The target was acyl carrier protein from Owenweeksia hongkongensis.

Target sequence: MSPAEVSEELLKFIQENLVDASLELTSKTDLHNVAGIDSMAMVEIILFIERKFGVSFSDDELNPKIFISVEVLSEAVLTHD

Starting nanobody, numbered sequentially along the chain: QVKLEESGGGLVQAGGSLRLSCAASGRSISSFNVGWFRQTPGKERELVAAILWDGDSTHYADSVKGRFTISRDNAKSTVYLQMNSLKPEDTAVYYCAARQGPPSEYYWGPGTQVTVSS

In silico complex, binder last:
């Protein structure tokens, strides 16, 4: 699966379910400070990733650094075993 | 808009069990995603378990997987955390939190203390 395909699916999910419709979400948007993604919203994203991409993150892998932006999160999905 | 109250905490010996309840008032919990978090002094609040509004999507922290079970009873507007095989490391204040749609409406309970003695 390509980086663009992963980013597109994540952007669509987050835009449709987790952020205000007026926010123009991009792959570089600050998920916490601009998009308002909090720890519960992060769980919703994790569950979507498991369902869509078959990737499960452990607690050690779940940290604020991978939830900086969709770009960073997509990289974490693609490099995951 | 919604008020959450945890109950069921207390002192228990290692290997024991507790069942935490998170009762919601003001609004039905049925449209909310609900999580249990815990916090020990000097550490950040960590996710323990979550259950989505569909009732079937659940997530558990690795440290509790296989020992804790989250469930919801929409008729009683309550979410439960069944905690089995408790360890001293599970000692913490446990909080329930509920979230509904964007913009995020995020509600926390006041917390309940769980203490597991060796």
């Amino acid at each position: 699966m390509s980086p663009a395909e992963v980013s597109e699916e994540l952007l669509k999910f987050i835009q449709e379910n987790l952020v205000d419709a007026s926010l123009e979400l991009t792959s570089k948007t600050d998920l916490h400070n601009v998009a308002g993604i909090d720890s519960m919203a992060m769980v919703e994203i994790i569950l979507f990733i498991e369902r869509k991409f078959g990737v499960s993150f452990s607690d050690d892998e779940l940290n604020p650094k991978i939830f900086i932006s969709v770009e960073v999160l997509s990289e974490a999905v693609l490099t995951h075993d | 808009q919604v008020k959450l109250e945890e109950s069921g905490g207390g002192l228990v010996q290692a290997g024991g069990s507790l069942r935490l309840s998170c009762a919601a008032s003001g609004r039905s919990i049925s449209s909310f995603n609900v999580g249990w978090f815990r916090q020990t002094p000097g550490k950040e609040r960590e996710l323990v378990a979550a259950i989505l509004w569909d009732g079937d999507s659940t997530h558990y922290a690795d440290s509790v997987k296989g020992r804790f079970t989250i469930s919801r009873d929409n008729a009683k507007s309550t979410v439960y955390l069944q905690m089995n095989s408790l360890k001293p490391e599970d000692t913490a204040v446990y909080y329930c939190a509920a979230r509904q749609g964007p913009p995020s409406e995020y509600y926390w309970g006041p917390g309940t203390q769980v203490t597991v003695s060796s």

All structures and outcomes here came from computational prediction, not from measurement.

Round 1 made two substitutions in the nanobody, T58→I in CDR2 and R99→E in CDR3, and the predicted effect was neutral. R99 had rested against target L18 and M40 and formed a salt bridge with target E44. Glutamate kept the M40 contact but put a negative charge beside E44, while I58 only grazed target L47. A charge reversal like this would normally be costly, and the contacts did not explain why it was tolerated. The starting design remained the parent, the best design so far.

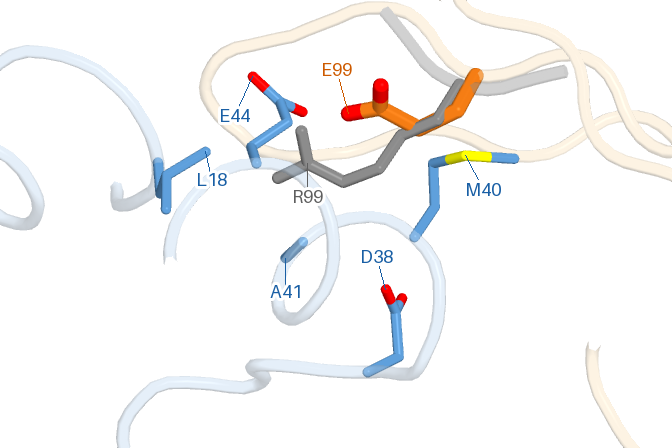
R99→E beside target L18, M40 and E44, with the old side chain gray, the new one orange and target residues blue. Here and below, any dashes link polar atoms that lie close in one sampled model; a bond that most other predictions lack is treated as absent in the text.

Round 2 paired N33→R in CDR1 with S57→L in CDR2, and the variant matched the parent in silico. N33 had hydrogen-bonded to target E44, and arginine replaced that bond with a salt bridge. Leucine lay against target L47, as serine had. Each position kept its partner, which may be why little changed.

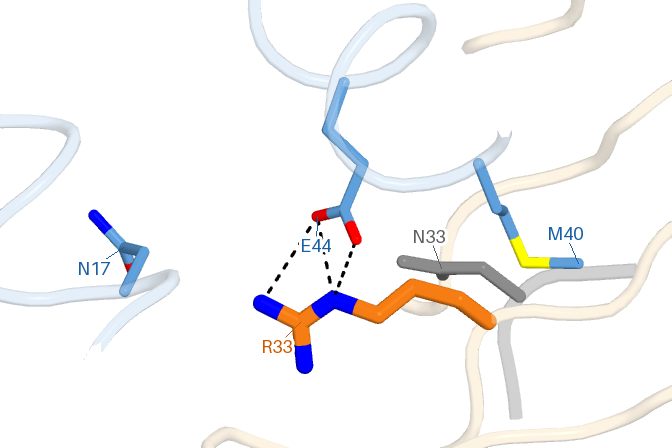
N33→R with target N17, M40 and E44.

In round 3, the CDR3 substitutions R99→S and Y106→Q were computed to make no real difference. They removed the arginine that paired with target E44 and the ring that leaned on target D38. The variant could not be placed reliably on the target, so its contacts were unknown, and it was not kept.

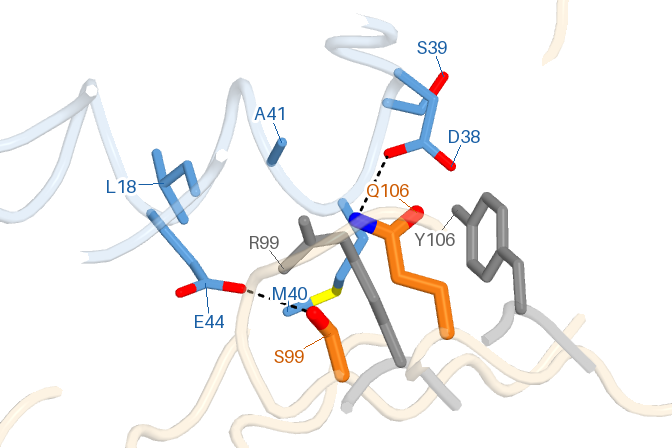
R99→S and Y106→Q near target L18, D38, M40 and E44.

Round 4 introduced L52→K and S57→M, again with a neutral predicted effect. Both original CDR2 residues had touched target L47. Their replacements were longer and more flexible, and lysine added a charge near a hydrophobic side chain, but the modelled pose was too uncertain to show how they settled.

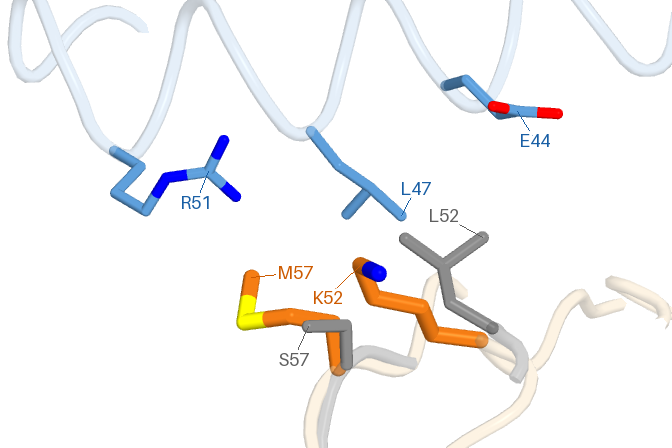
L52→K and S57→M laid onto the parent's pose, near target E44, L47 and R51.

Round 5 combined N33→D with P103→N and underperformed in silico. P103, in CDR3, had made no consistent contact, and no dependable pose emerged for the variant. Asparagine can donate a hydrogen bond to target E44, whereas a charged aspartate cannot and would repel it. That was a plausible cause, although losing the proline could also have loosened the loop.

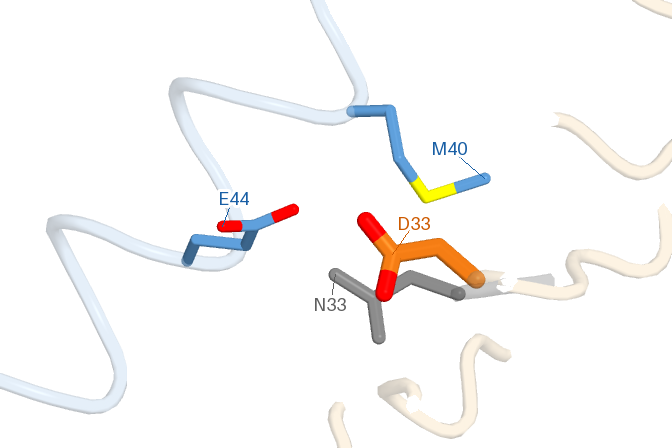
N33→D beside target M40 and E44.

Round 6 tried A50→G and S57→F in CDR2, and the predicted effect was negative. A50 had brushed target V43, and S57 had sat against target L47. The pair removed a methyl group at one site and added a bulky ring at the other. Without a trustworthy pose, neither could be blamed from this round alone.

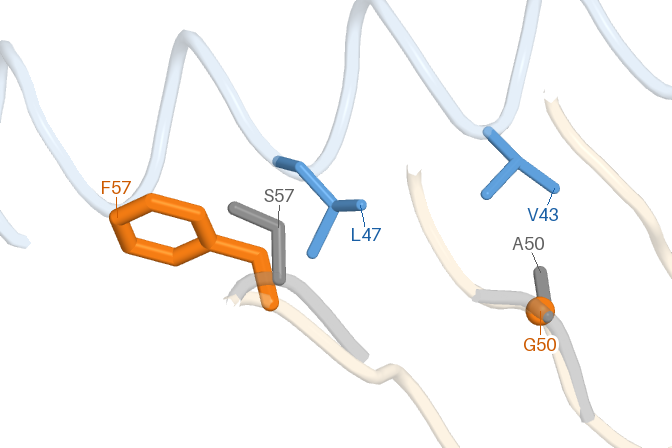
A50→G and S57→F laid onto the parent's pose, with target V43 and L47.

Round 7 made the single substitution L52→F, which was computed to be neutral. Leucine had made a hydrophobic contact with target L47. Phenylalanine offered a larger, aromatic surface, but its placement was uncertain and it brought no evident benefit.

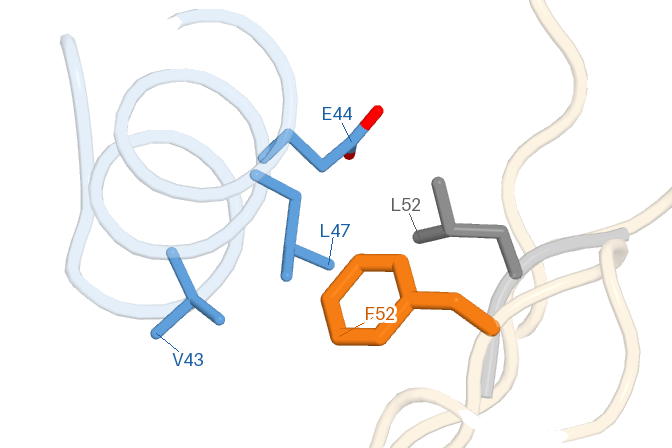
L52→F near target V43, E44 and L47.

In round 8, A50→G on its own performed on a par with the parent in silico. Glycine stayed in faint contact with target V43, and binder H59 gained a contact with target I46. This suggested that the loss in round 6 had come from F57, alone or in combination with the glycine.

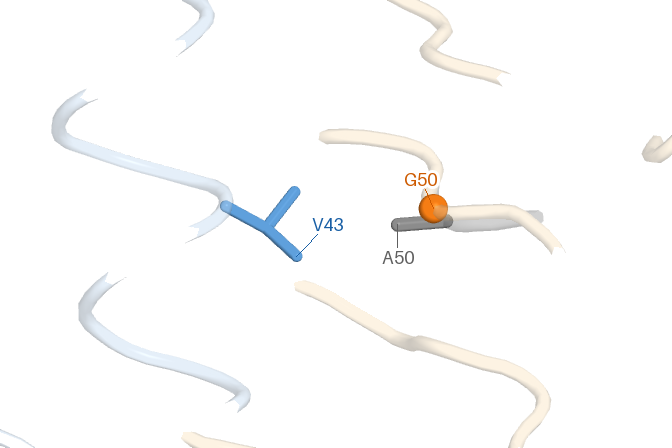
A50→G next to target V43.

Round 9 joined T58→S to R99→M, a pair computed to be unfavorable. T58 had no regular partner, and methionine could not reproduce the salt bridge from R99 to target E44. Yet variants with glutamate or serine at position 99 had held level, so the lost charge was an incomplete explanation, and the unreliable pose offered no better one.

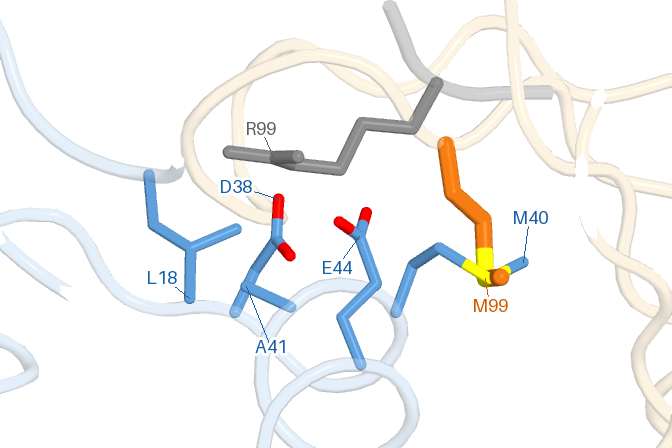
R99→M laid onto the parent's pose, among target L18, D38, M40 and E44.

Round 10 brought Y106→P, and the prediction was essentially unchanged. Proline took over the tyrosine's contact with target D38, and binder P103 picked up target D20. The aromatic ring therefore seemed dispensable. The starting design was still the parent.

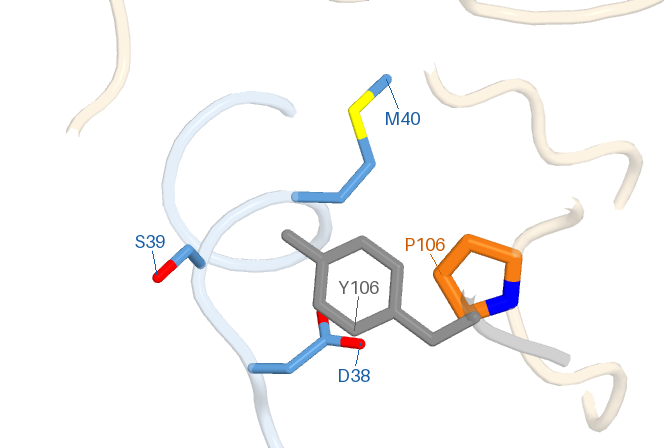
Y106→P with target D38, S39 and M40.

Round 11 placed G101→H and Y106→L in CDR3, and the variant outperformed the parent in silico. Position 106 switched partners from target D38 to target M40, whose nonpolar side chain is a natural match for leucine. H101 lightly touched target N17, where glycine had made no lasting contact, and binder P103 also came to rest on N17. The hydrophobic pairing may have helped, but the two substitutions were not separated. Both were carried forward.

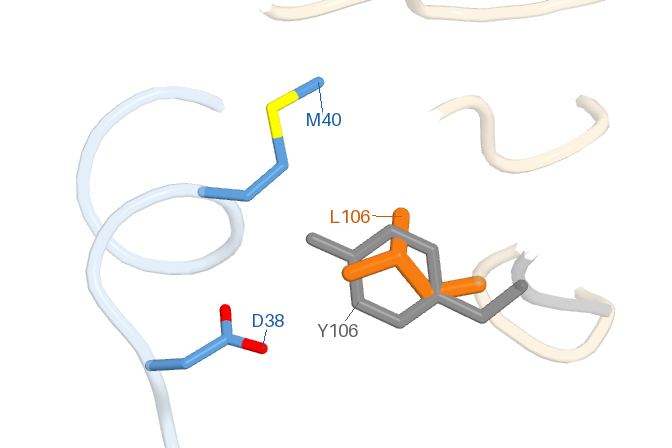
Y106→L near target D38 and M40, with the old binder laid onto the new pose.

For round 12, D54→E and S57→W in CDR2, the predicted effect was negligible. Glutamate preserved the salt bridge that D54 made with target R51. Tryptophan lay against target E50 and R51, whereas serine in this parent only skimmed target L47 and R51. Fuller contact was evidently not enough, and the parent was retained.

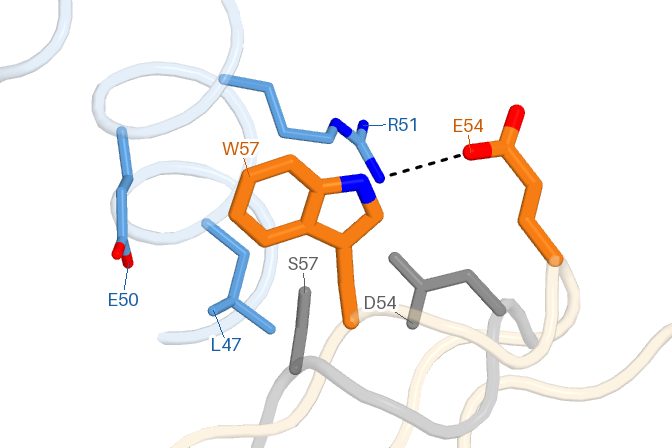
D54→E and S57→W beside target L47, E50 and R51.

Round 13 coupled F32→S in CDR1 with L52→N and was computed to be favorable. Position 32 had no stable contact before or after, and asparagine touched target L47 as leucine had. The differences lay elsewhere: binder D56 formed a salt bridge with target R51, binder A97 met target M40, and binder R99 pressed against target E44, while binder P103 left target N17. The loops may have reseated, though neither substitution could be credited individually. This variant became the parent.

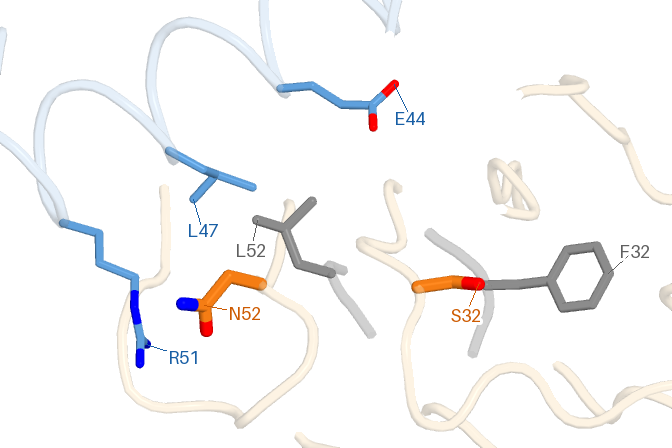
F32→S and L52→N with target E44, L47 and R51.

Round 14 changed the same CDR2 position with N52→W, and the predicted effect was positive. Where asparagine had reached only target L47, tryptophan spanned target F13, L47, F48 and R51. Its broad indole ring suits a patch of aromatic and aliphatic side chains and can also lie along an arginine. That coverage apparently outweighed losing the contacts of binder D56 with target R51 and binder A97 with target M40. Phenylalanine had not helped in round 7, so the indole's reach or the newer background probably mattered more than aromaticity alone. W52 was kept.

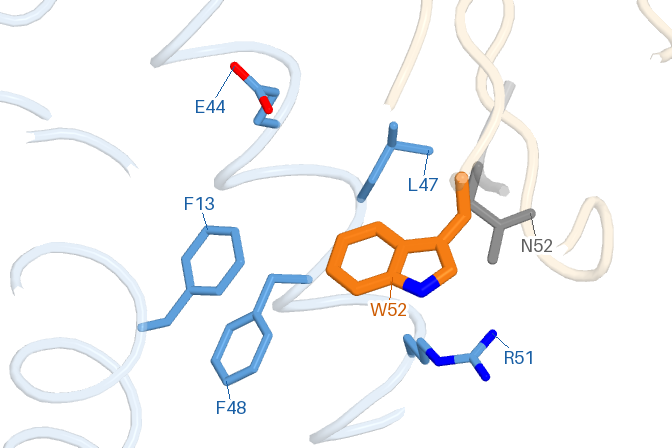
N52→W among target F13, L47, F48 and R51.

With S57→I, round 15 outperformed its parent in silico. Serine's hydrogen bond to target R51 gave way to packing against target L47, E50 and R51. Binder N33, F37 and A97 also gained contacts with target L47, V43 and M40, respectively. The compact, branched isoleucine plausibly fitted between the leucine and the carbon stems of the two charged residues. Leucine, methionine, phenylalanine and tryptophan had brought no gain here, but each came with a second substitution and without W52, so either shape or context could have been responsible. I57 passed into the parent.

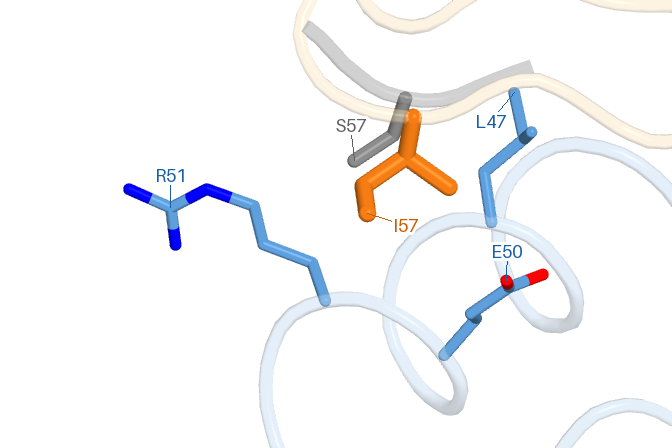
S57→I beside target L47, E50 and R51.

Round 16 made N33→I, which was computed to be strongly unfavorable. Isoleucine still touched target E44 and L47 and added target M40, but the hydrogen bond to E44 disappeared. Binder I57 also lost target L47, and binder A97 lost target M40. Covering a carboxylate without supplying a polar partner is costly, and that reading fitted the earlier rounds: the variant with arginine, a donor, had been tolerated, while the one with aspartate had not. N33 stayed.

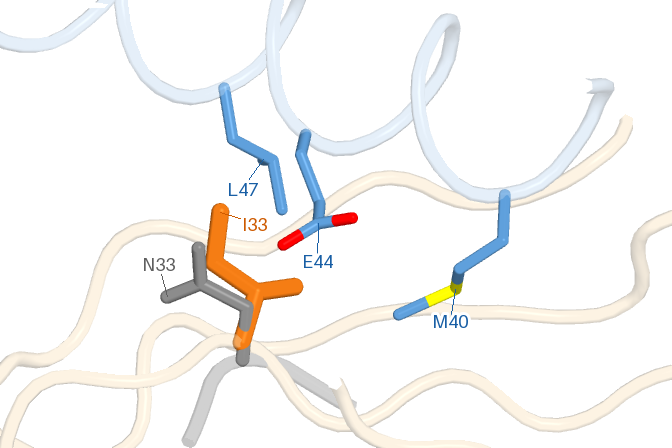
N33→I with target M40, E44 and L47.

The best design was the one from round 15, which carried F32→S, L52→W, S57→I, G101→H and Y106→L. It outperformed the starting nanobody by a wide margin in silico, and its interface was predicted with confidence.

Final sequence: QVKLEESGGGLVQAGGSLRLSCAASGRSISSSNVGWFRQTPGKERELVAAIWWDGDITHYADSVKGRFTISRDNAKSTVYLQMNSLKPEDTAVYYCAARQHPPSELYWGPGTQVTVSS

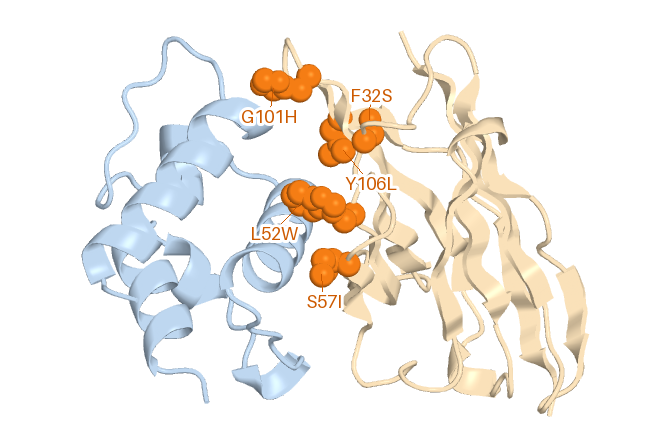
The whole final complex, with the target pale blue, the binder pale orange and side chains that differ from the start as orange spheres.

Overall, the predictions favored a binder that covered the target's exposed hydrophobic helical surface while giving target E44 a polar partner. The clearest evidence came from single substitutions, which supported a broad tryptophan at binder position 52 over target F13, L47, F48 and R51, a compact isoleucine at 57 against target L47, E50 and R51, and a hydrogen-bond donor such as asparagine at 33 facing target E44.

Around that core, the nonpolar binder residues F37, A97 and L106 gathered on target M40, and framework F37 and the binder's own L47 covered target V43. Binder R99 formed salt bridges with target D38 and E44, and binder H101 hydrogen-bonded to the backbone of target E16, though none of these surrounding residues was shown to be essential alone. The predictions argued most strongly against a nonpolar residue like isoleucine at binder position 33. More tentatively, since each came in a pair, they disfavored aspartate at 33, phenylalanine at 57 and methionine at 99.